# Building a nanobody interface on a tetratricopeptide repeat protein

The target is a tetratricopeptide repeat protein from Massilia; the sequence may be one domain of it.

Target sequence: MALILDRQLDEAIFLECDAGATESDAGNFELAEKHYLKSWDMFPEPKFGWNSSQVRLYAISDFYLGWKKLEKALEWAMLVFKTELLEGDGTPQLKVGIIQFEMGNLDAAYAGFRDAFTISGKRTFQGFDKKYLNFYLAKAKEVK

Starting nanobody, numbered sequentially along the chain: EVQLVESGGGLVQAGGSLRLSCVASGIPLRHHDMAWYRQPPGNERDWVATIRRRRIKYADSVKGRFTVSRDNAKNTLYLQMNSLEPEDTATYYCWDYNNRIWGQGTLVTVSS

Predicted structure:
């Protein structure tokens, strides 16, 4: 079970991350990055063990993905695997798959999508661009 | 100890409305990323809507009929369901992305 972060610190981290999102929406990507990285630096040890660790890592990865810094997006998505992973939740694998897909690494993308689908089915893909599930289903038929 | 408890489900005629509540205890929901899911009888759990920061996304099947909101003072997430159809029959769950916990669910039955 994840540790529960001090409530005032958790709010301060959220507000820093939110400032990053606001700057990113405005197109100020370098300033946004400073806010996002500061939000992660604010986590006490053990950084990966808190109830909000995973959502902050996803937020940072998503920021880099939106900025088209795909290698950094992947690096941060991979850090999610250092957190306490919930059994039956394929979201970590899906996020890696999506970034690999956008990088053009289609075999790695398929592997990530397959793992995500195996863990929590099509539900994992809901809310994301339909192209990712469609790609997985098409390739899964091909390799059967 | 962190818990989510849904309520507000019940039997309703097609075309009717219900408001579901998801009350958290043990931790505030303020600023948490939250979602509503539903599981129709004999089917897999399906995504309904997500609220992140100030953005709300809805599944296509519920857009324009369902509205997510939250009341931080009551530590409660809401799902307002209007123009209900028999296909909306399901057990509805709230999900907290930050704590990665589900509520126990509340059953909604929509009769034709």
């Amino acid at each position: 079970m994840a540790l529960i972060l001090d409530r005032q610190l958790d709010e301060a981290i959220f507000l820093e991350c939110d400032a990053g999102a606001t700057e990113s929406d405005a197109g100020n990507f370098e300033l946004a990055e400073k806010h996002y990285l500061k939000s992660w630096d604010m986590f006490p040890e053990p950084k990966f063990g808190w109830n909000s660790s995973q959502v902050r890592l996803y937020a940072i990865s998503d920021f880099y993905l939106g900025w088209k810094k795909l290698e950094k997006a992947l690096e941060w998505a991979m850090l999610v695997f250092k957190t306490e992973l919930l059994e039956g939740d394929g979201t970590p694998q899906l996020k890696v798959g999506i970034i690999q897909f956008e990088m053009g690494n289609l075999d790695a993308a398929y592997a990530g999508f397959r793992d995500a689908f195996t863990i929590s089915g099509k539900r994992t893909f809901q809310g994301f661009d339909k192209k990712y599930l469609n790609f997985y289903l098409a390739k899964a038929k091909e390799v059967k | 100890e962190v818990q989510l408890v849904e309520s507000g489900g019940g039997l309703v005629q097609a075309g009717g409305s219900l408001r579901l509540s998801c009350v958290a205890s043990g931790i505030p929901l303020r600023h948490h990323d939250m979602a509503w899911y539903r599981q129709p009888p004999g089917n897999e759990r399906d995504w309904v809507a997500t609220i992140r920061r100030r953005r709300i996304k809805y599944a296509d099947s519920v857009k324009g009929r369902f509205t997510v909101s939250r009341d931080n003072a009551k530590n409660t997430l809401y799902l307002q369901m209007n123009s209900l159809e028999p296909e909306d029959t399901a057990t509805y769950y709230c999900w907290d992305y930050n704590n990665r916990i589900w509520g126990q669910g509340t059953l909604v039955t929509v009769s034709s």

No binder described here has been made or tested: structures and binding effects alike are computed predictions.

1. The starting design is the first parent, the design against which a mutation is judged. Step 1 is N98→L, in CDR3. In the parent, the binder's N98 packs against V55, on a target helix. The binder is changed by N98→L, and what follows for predicted binding is severe impairment, so the parent stays as it is. The model finds no reliable placement for L98. Leucine is close to asparagine in size but has no polar group, and a greasy side chain might have been expected to suit valine. The contacts therefore do not explain the loss.

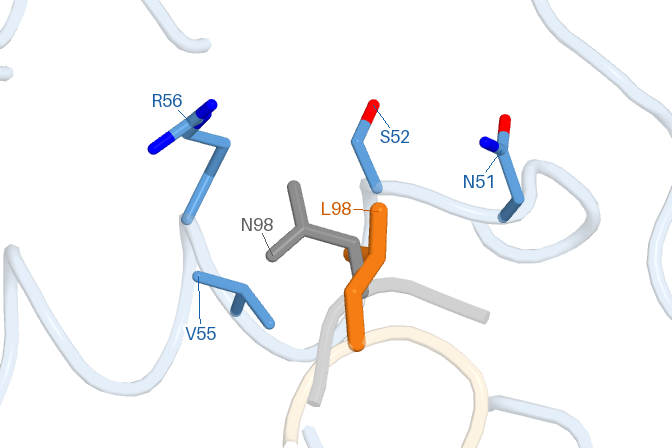
The N98→L mutation near target residues N51, S52, V55 and R56, with the old side chain gray, the new one orange and the target's residues blue. These views use one predicted model apiece and draw its polar contacts as dashes; some don't hold up in repeat predictions, and the text doesn't count them.

2. Step 2 is R30→K, in CDR1. The parent's R30 forms a salt bridge with E11, an acidic residue on a target helix. Predicted affinity class for R30→K: essentially unaltered. The mutation is not carried forward. K30 keeps the salt bridge with E11, and the likely reason for the tie is that lysine carries the same positive charge as arginine.

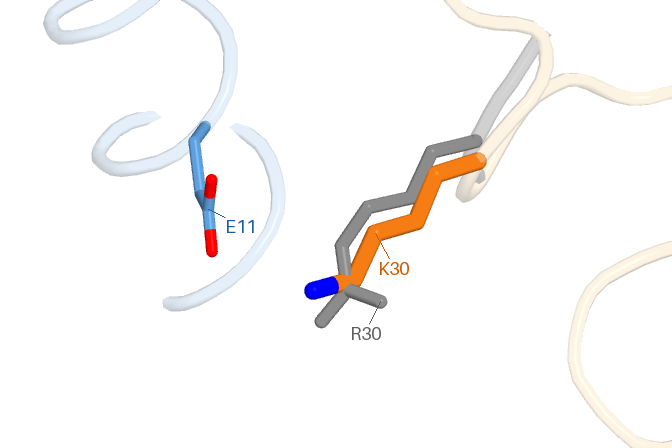
The R30→K mutation beside target residue E11.

3. Step 3 is P28→R, also in CDR1. P28 packs against the target's R7, an uncharged ring beside a positively charged side chain. The P28→R variant shows better predicted binding, and it becomes the new parent. R28 now forms a salt bridge with E11. Elsewhere, the binder's R100 comes to pack on the target's L86, while its Y37 loses contact with R123. The gain probably reflects the added positive charge, which finds an acidic partner that proline could not use.

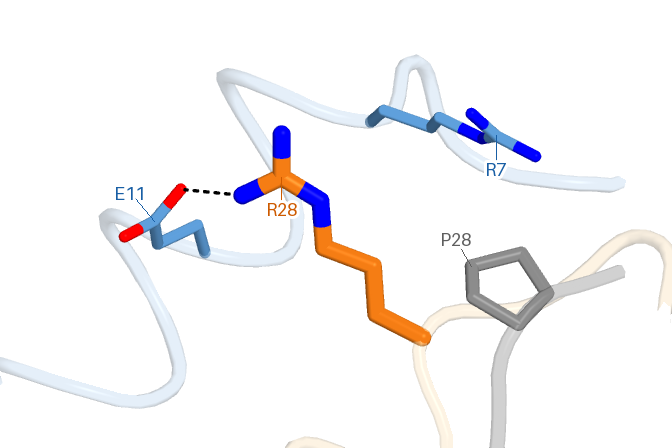
The P28→R mutation near target residues R7 and E11.

4. Step 4 is R53→G, in CDR2. In the parent, R53 packs against the target's F14 and D18. R53→G, predicted call: far better. The glycine is carried forward in a new parent. G53 only grazes F14. R100 gains a hydrogen bond to Q54, but R28 loses its salt bridge with E11, and the backbone of W47 loses its hydrogen bond to Q126. On contacts alone, this does not account for so large a gain. One possibility is that removing a bulky, positively charged side chain eases crowding in a run of four consecutive arginines, positions 52 to 55.

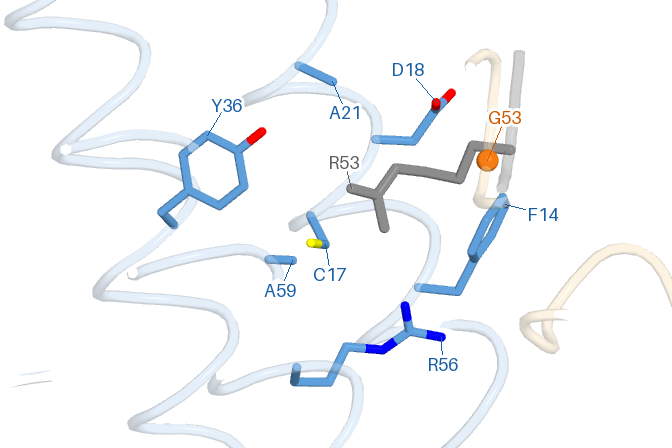
The R53→G mutation near target residues F14, C17, D18, A21, Y36, R56 and A59.

5. Step 5 makes three CDR2 mutations together: R54→Q, R55→F and K57→R. In the parent, R54 forms salt bridges with D18 and D25 and both hydrogen-bonds to and packs on T22; R55 forms a salt bridge with D25; and K57 hydrogen-bonds to the backbone of G127. There is reason to expect that R54→Q, R55→F and K57→R together make binding to the target much weaker. The parent is kept. None of the three new residues has a dependable modelled position. Two positive charges facing target acids are gone, which is a plausible cause, whereas K57→R preserves its charge. The step cannot say how much each mutation contributes.

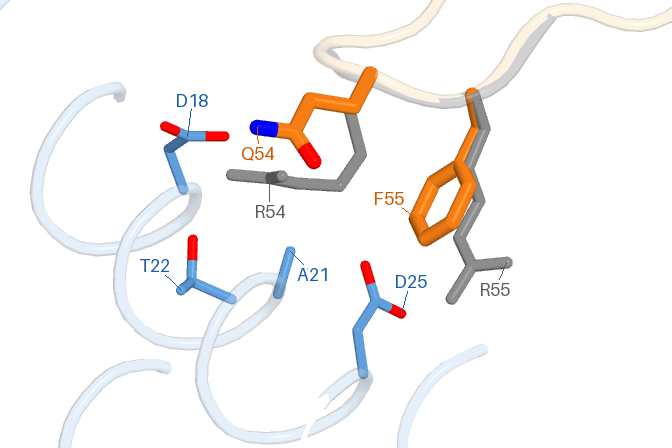
The R54→Q and R55→F mutations, laid onto the earlier design's pose, near target residues D18, A21, T22 and D25.

6. Step 6 is H31→R, in CDR1. The parent's H31 packs on E11 and F14, and its backbone hydrogen-bonds to R56. The binder is changed by H31→R, and the predicted consequence for binding is impairment. The parent stands. R31 still packs on E11 and F14 and adds a salt bridge with E11, but the backbone bond to R56 is lost. So are two hydrogen bonds made by other binder residues, H32 to D10 and D46 to Q126. A new salt bridge is evidently not enough here, perhaps because the lost hydrogen bonds outweigh it.

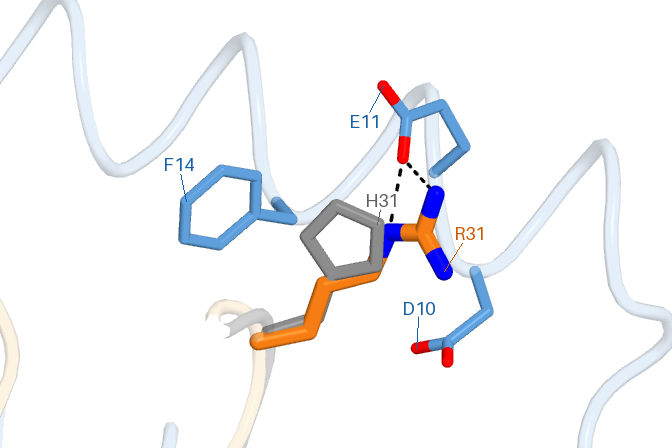
The H31→R mutation near target residues D10, E11 and F14.

7. Step 7 is R54→Y, which tests one CDR2 position alone. R54 still has its salt bridges with D18 and D25 and its contacts with T22. Predicted affinity class for R54→Y: badly compromised. The arginine is retained. No trustworthy pose emerges for Y54, so its contacts cannot be read. The likely reason is charge: tyrosine is large and can hydrogen-bond, but it is neutral and cannot replace a salt bridge to an acid.

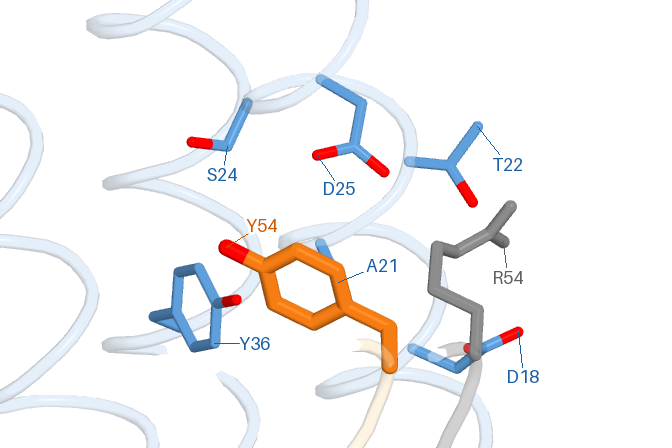
The R54→Y mutation near target residues D18, A21, T22, S24, D25 and Y36.

8. Step 8 combines H31→F in CDR1, R54→K in CDR2 and N99→D in CDR3. H31 and R54 have the contacts already described, and N99 hydrogen-bonds to N51, in a target loop. The variant with H31→F, R54→K and N99→D shows better predicted binding, and all three mutations pass into the new parent. F31 packs on E11, F14 and L15. K54 keeps a salt bridge with D18 and the hydrogen bond to T22. D99 keeps its bond to N51 and adds a salt bridge with R7. Elsewhere, R28 regains its salt bridge with E11 and D33 forms one with R56, while H32 loses its hydrogen bond to D10. The new side chains suit their surroundings, aromatic against F14 and acidic against R7, but the step does not divide the credit.

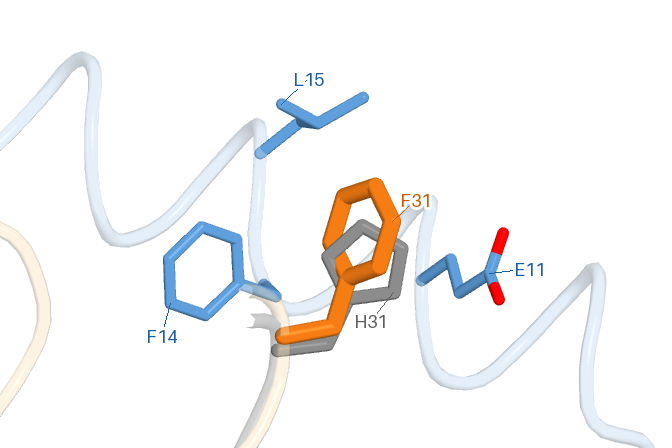
The H31→F mutation near target residues E11, F14 and L15.

9. Step 9 is D99→G, in CDR3. The parent's D99 joins R7 by a salt bridge and N51 by a hydrogen bond. D99→G, predicted call: far worse. The aspartate stays. G99 makes only slight contact with N51. Nearby, N98 loses its hydrogen bond to S52, although W95 now packs on L86. The simplest inference is that glycine, having no side chain to speak of, gives up both the charge and the polar group that hold R7 and N51.

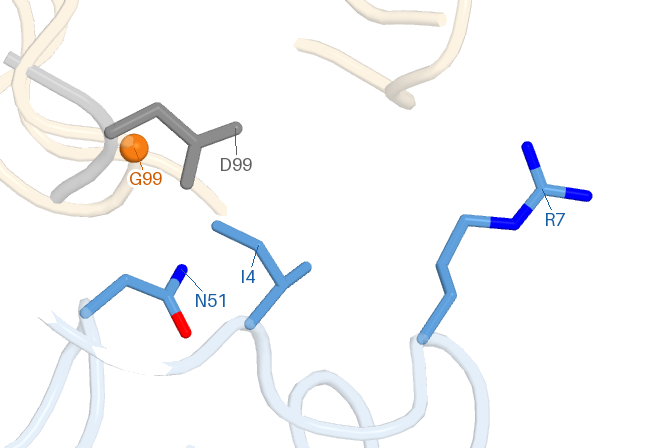
The D99→G mutation near target residues I4, R7 and N51.

10. Step 10 combines G26→E in CDR1 with Y97→R and D99→T in CDR3. G26 lies loosely beside R7, Y97 has a similarly light contact with V55, and D99 holds R7 and N51. There is reason to expect that G26→E, Y97→R and D99→T together make binding to the target much weaker. The parent does not change. E26 has no lasting contact, R97 packs on V55 and Y58, and T99 only brushes N51. R55 gains a hydrogen bond to the backbone of A21, while N98 loses its bond to S52. Loss of the negative charge facing R7 is the likeliest contributor, though the mutations are not separated.

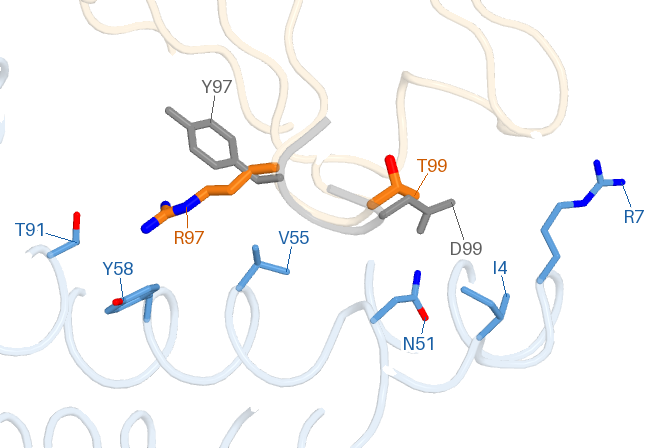
The Y97→R and D99→T mutations near target residues I4, R7, N51, V55, Y58 and T91.

11. Step 11 is N98→G, returning to the position of step 1. In the current parent, N98 hydrogen-bonds to S52 and packs on V55. The binder is changed by N98→G, and what follows for predicted binding is no clear net effect. The parent is retained. G98 has only light contact with N51, S52 and V55. D33 stops packing on V55 and R100 loses its bond to Q54, but E44 packs on R123, W95 packs on L86, and the backbone of W47 hydrogen-bonds to Q126. These gains may offset the losses.

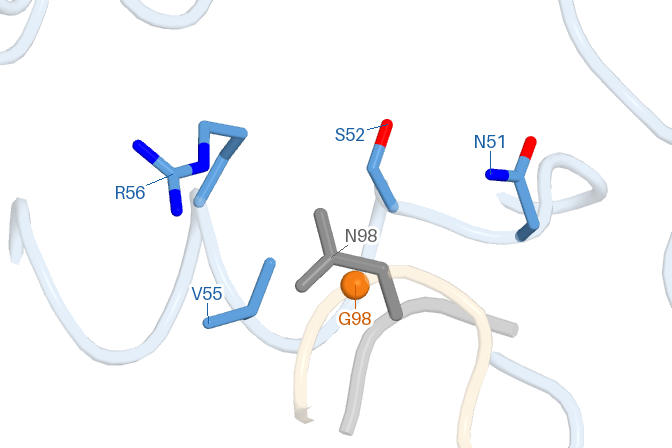
The N98→G mutation near target residues N51, S52, V55 and R56.

12. Step 12 combines G53→R in CDR2 with Y97→L and D99→N in CDR3. G53 and Y97 touch the target only lightly, at F14 and V55, while D99 has its salt bridge with R7 and hydrogen bond to N51. Predicted affinity class for G53→R, Y97→L and D99→N: compromised. None is carried forward. R53 forms salt bridges with D18 and D25, hydrogen-bonds to T22 and packs on D18 and A21. L97 adds little, and N99 keeps only the bond to N51. W95 gains packing on L86, but D33 loses V55, K57 loses its packing on G127, and N98 loses S52. Asparagine's lack of charge opposite R7 may outweigh the new contacts of R53, but the mutations came together.

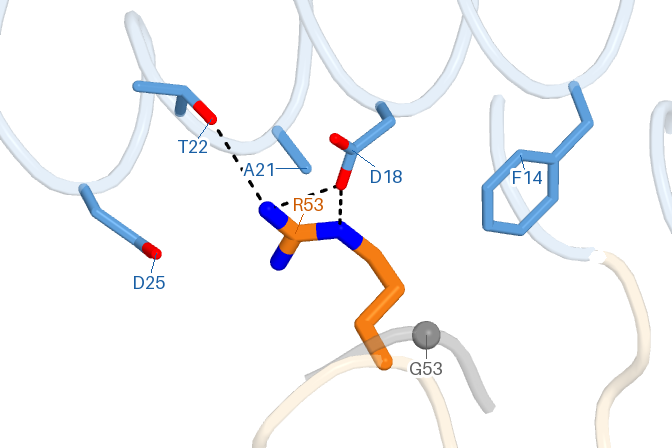
The G53→R mutation near target residues F14, D18, A21, T22 and D25.

13. Step 13 is G26→H, at the edge of CDR1, where G26 has only passing contact with R7. The G26→H variant shows essentially unchanged predicted binding, and the parent remains. H26 touches R7 just as lightly. The likely reason is simply that this position lies at the margin of the interface.

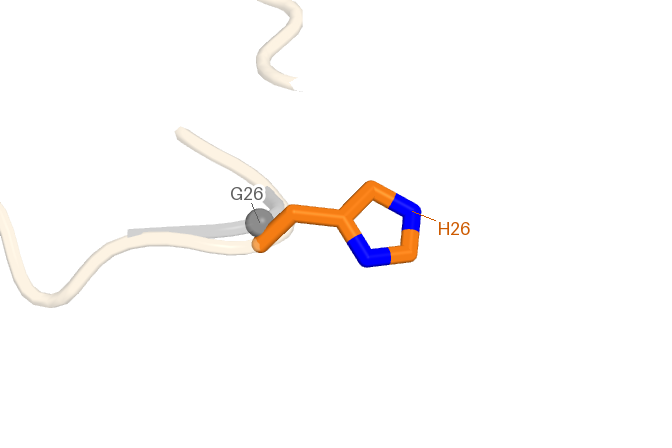
The G26→H mutation, with no target residue close enough to be drawn.

14. Step 14 makes three CDR1 mutations: R28→K, F31→W and H32→E. R28 forms a salt bridge with E11, F31 packs on E11, F14 and L15, and H32 lies lightly against R7 and D10. R28→K, F31→W and H32→E, predicted call: far worse. The parent is kept. K28 has little left of its contact with E11. W31 keeps the packing of F31 and adds a hydrogen bond to E11. E32 sits close to D10, and repulsion between these two negative charges is a plausible cause. D33 also loses V55 and N98 loses S52, while W95 packs on L86. The share of each mutation is unknown.

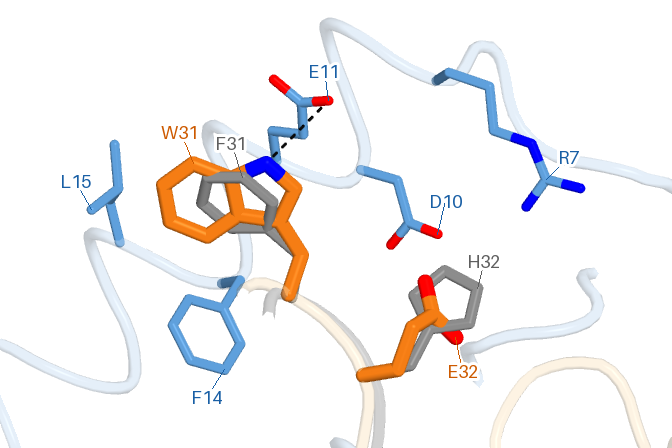
The F31→W and H32→E mutations near target residues R7, D10, E11, F14 and L15.

15. Step 15 combines F31→L in CDR1, R55→L in CDR2 and N98→Q in CDR3. F31 packs on E11, F14 and L15; R55 forms a salt bridge with D25; N98 bonds to S52 and packs on V55. There is reason to expect that F31→L, R55→L and N98→Q together make binding to the target weaker. The parent stands. L31 touches the same three residues, Q98 packs on S52 and V55 without the hydrogen bond, and L55 has no stable contact. D33 also loses V55. Replacing a charged partner of D25 with a greasy side chain is a likely contributor, not an isolated cause.

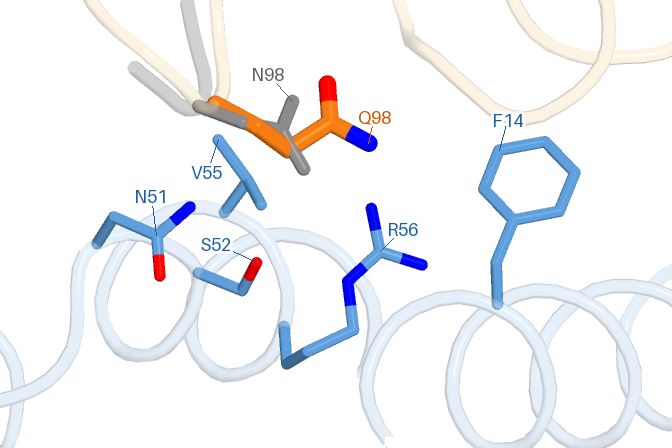
The N98→Q mutation near target residues F14, N51, S52, V55 and R56.

The best design overall is therefore the parent established in step 8. It carries P28→R, H31→F, R53→G, R54→K and N99→D, and is predicted to bind far better than the starting design.

Final sequence: EVQLVESGGGLVQAGGSLRLSCVASGIRLRFHDMAWYRQPPGNERDWVATIRGKRIKYADSVKGRFTVSRDNAKNTLYLQMNSLEPEDTATYYCWDYNDRIWGQGTLVTVSS

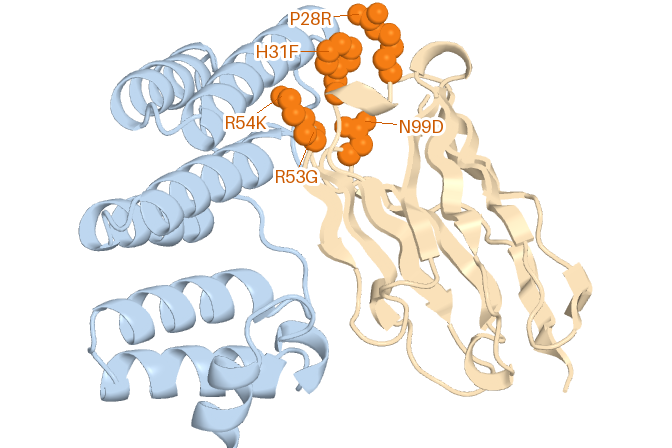
The whole final complex, with the target pale blue, the binder pale orange and the side chains that differ from the start shown as orange spheres.

## What this target wants from a binder

The predictions favor matching charge to charge around an aromatic patch. The target's acids, E11, D18 and D25, call for positive side chains. Arginine at 28 is predicted to help when introduced alone, and arginine or lysine serves equally at 30. Position 54 needs a positive charge: tyrosine alone is heavily penalized, while lysine appears in a winning combination. Position 55 probably needs one too, though it was changed only in groups. Opposite R7, position 99 favors aspartate; glycine alone is far worse, and neutral threonine and asparagine appear only in losing combinations.

Beside F14, phenylalanine at 31 is the favored choice, with its own share of the gain unproven. Arginine there is worse than histidine, and leucine and tryptophan were seen only in losing groups. Position 53 favors glycine, even though arginine can make more contacts. Position 98 accepts asparagine or glycine but not leucine, and position 26 matters little if histidine is a guide. What to avoid is neutralizing the charges that face D18, D25 or R7, placing an acid at 32 near D10, and assuming that a longer list of contacts means a better predicted result.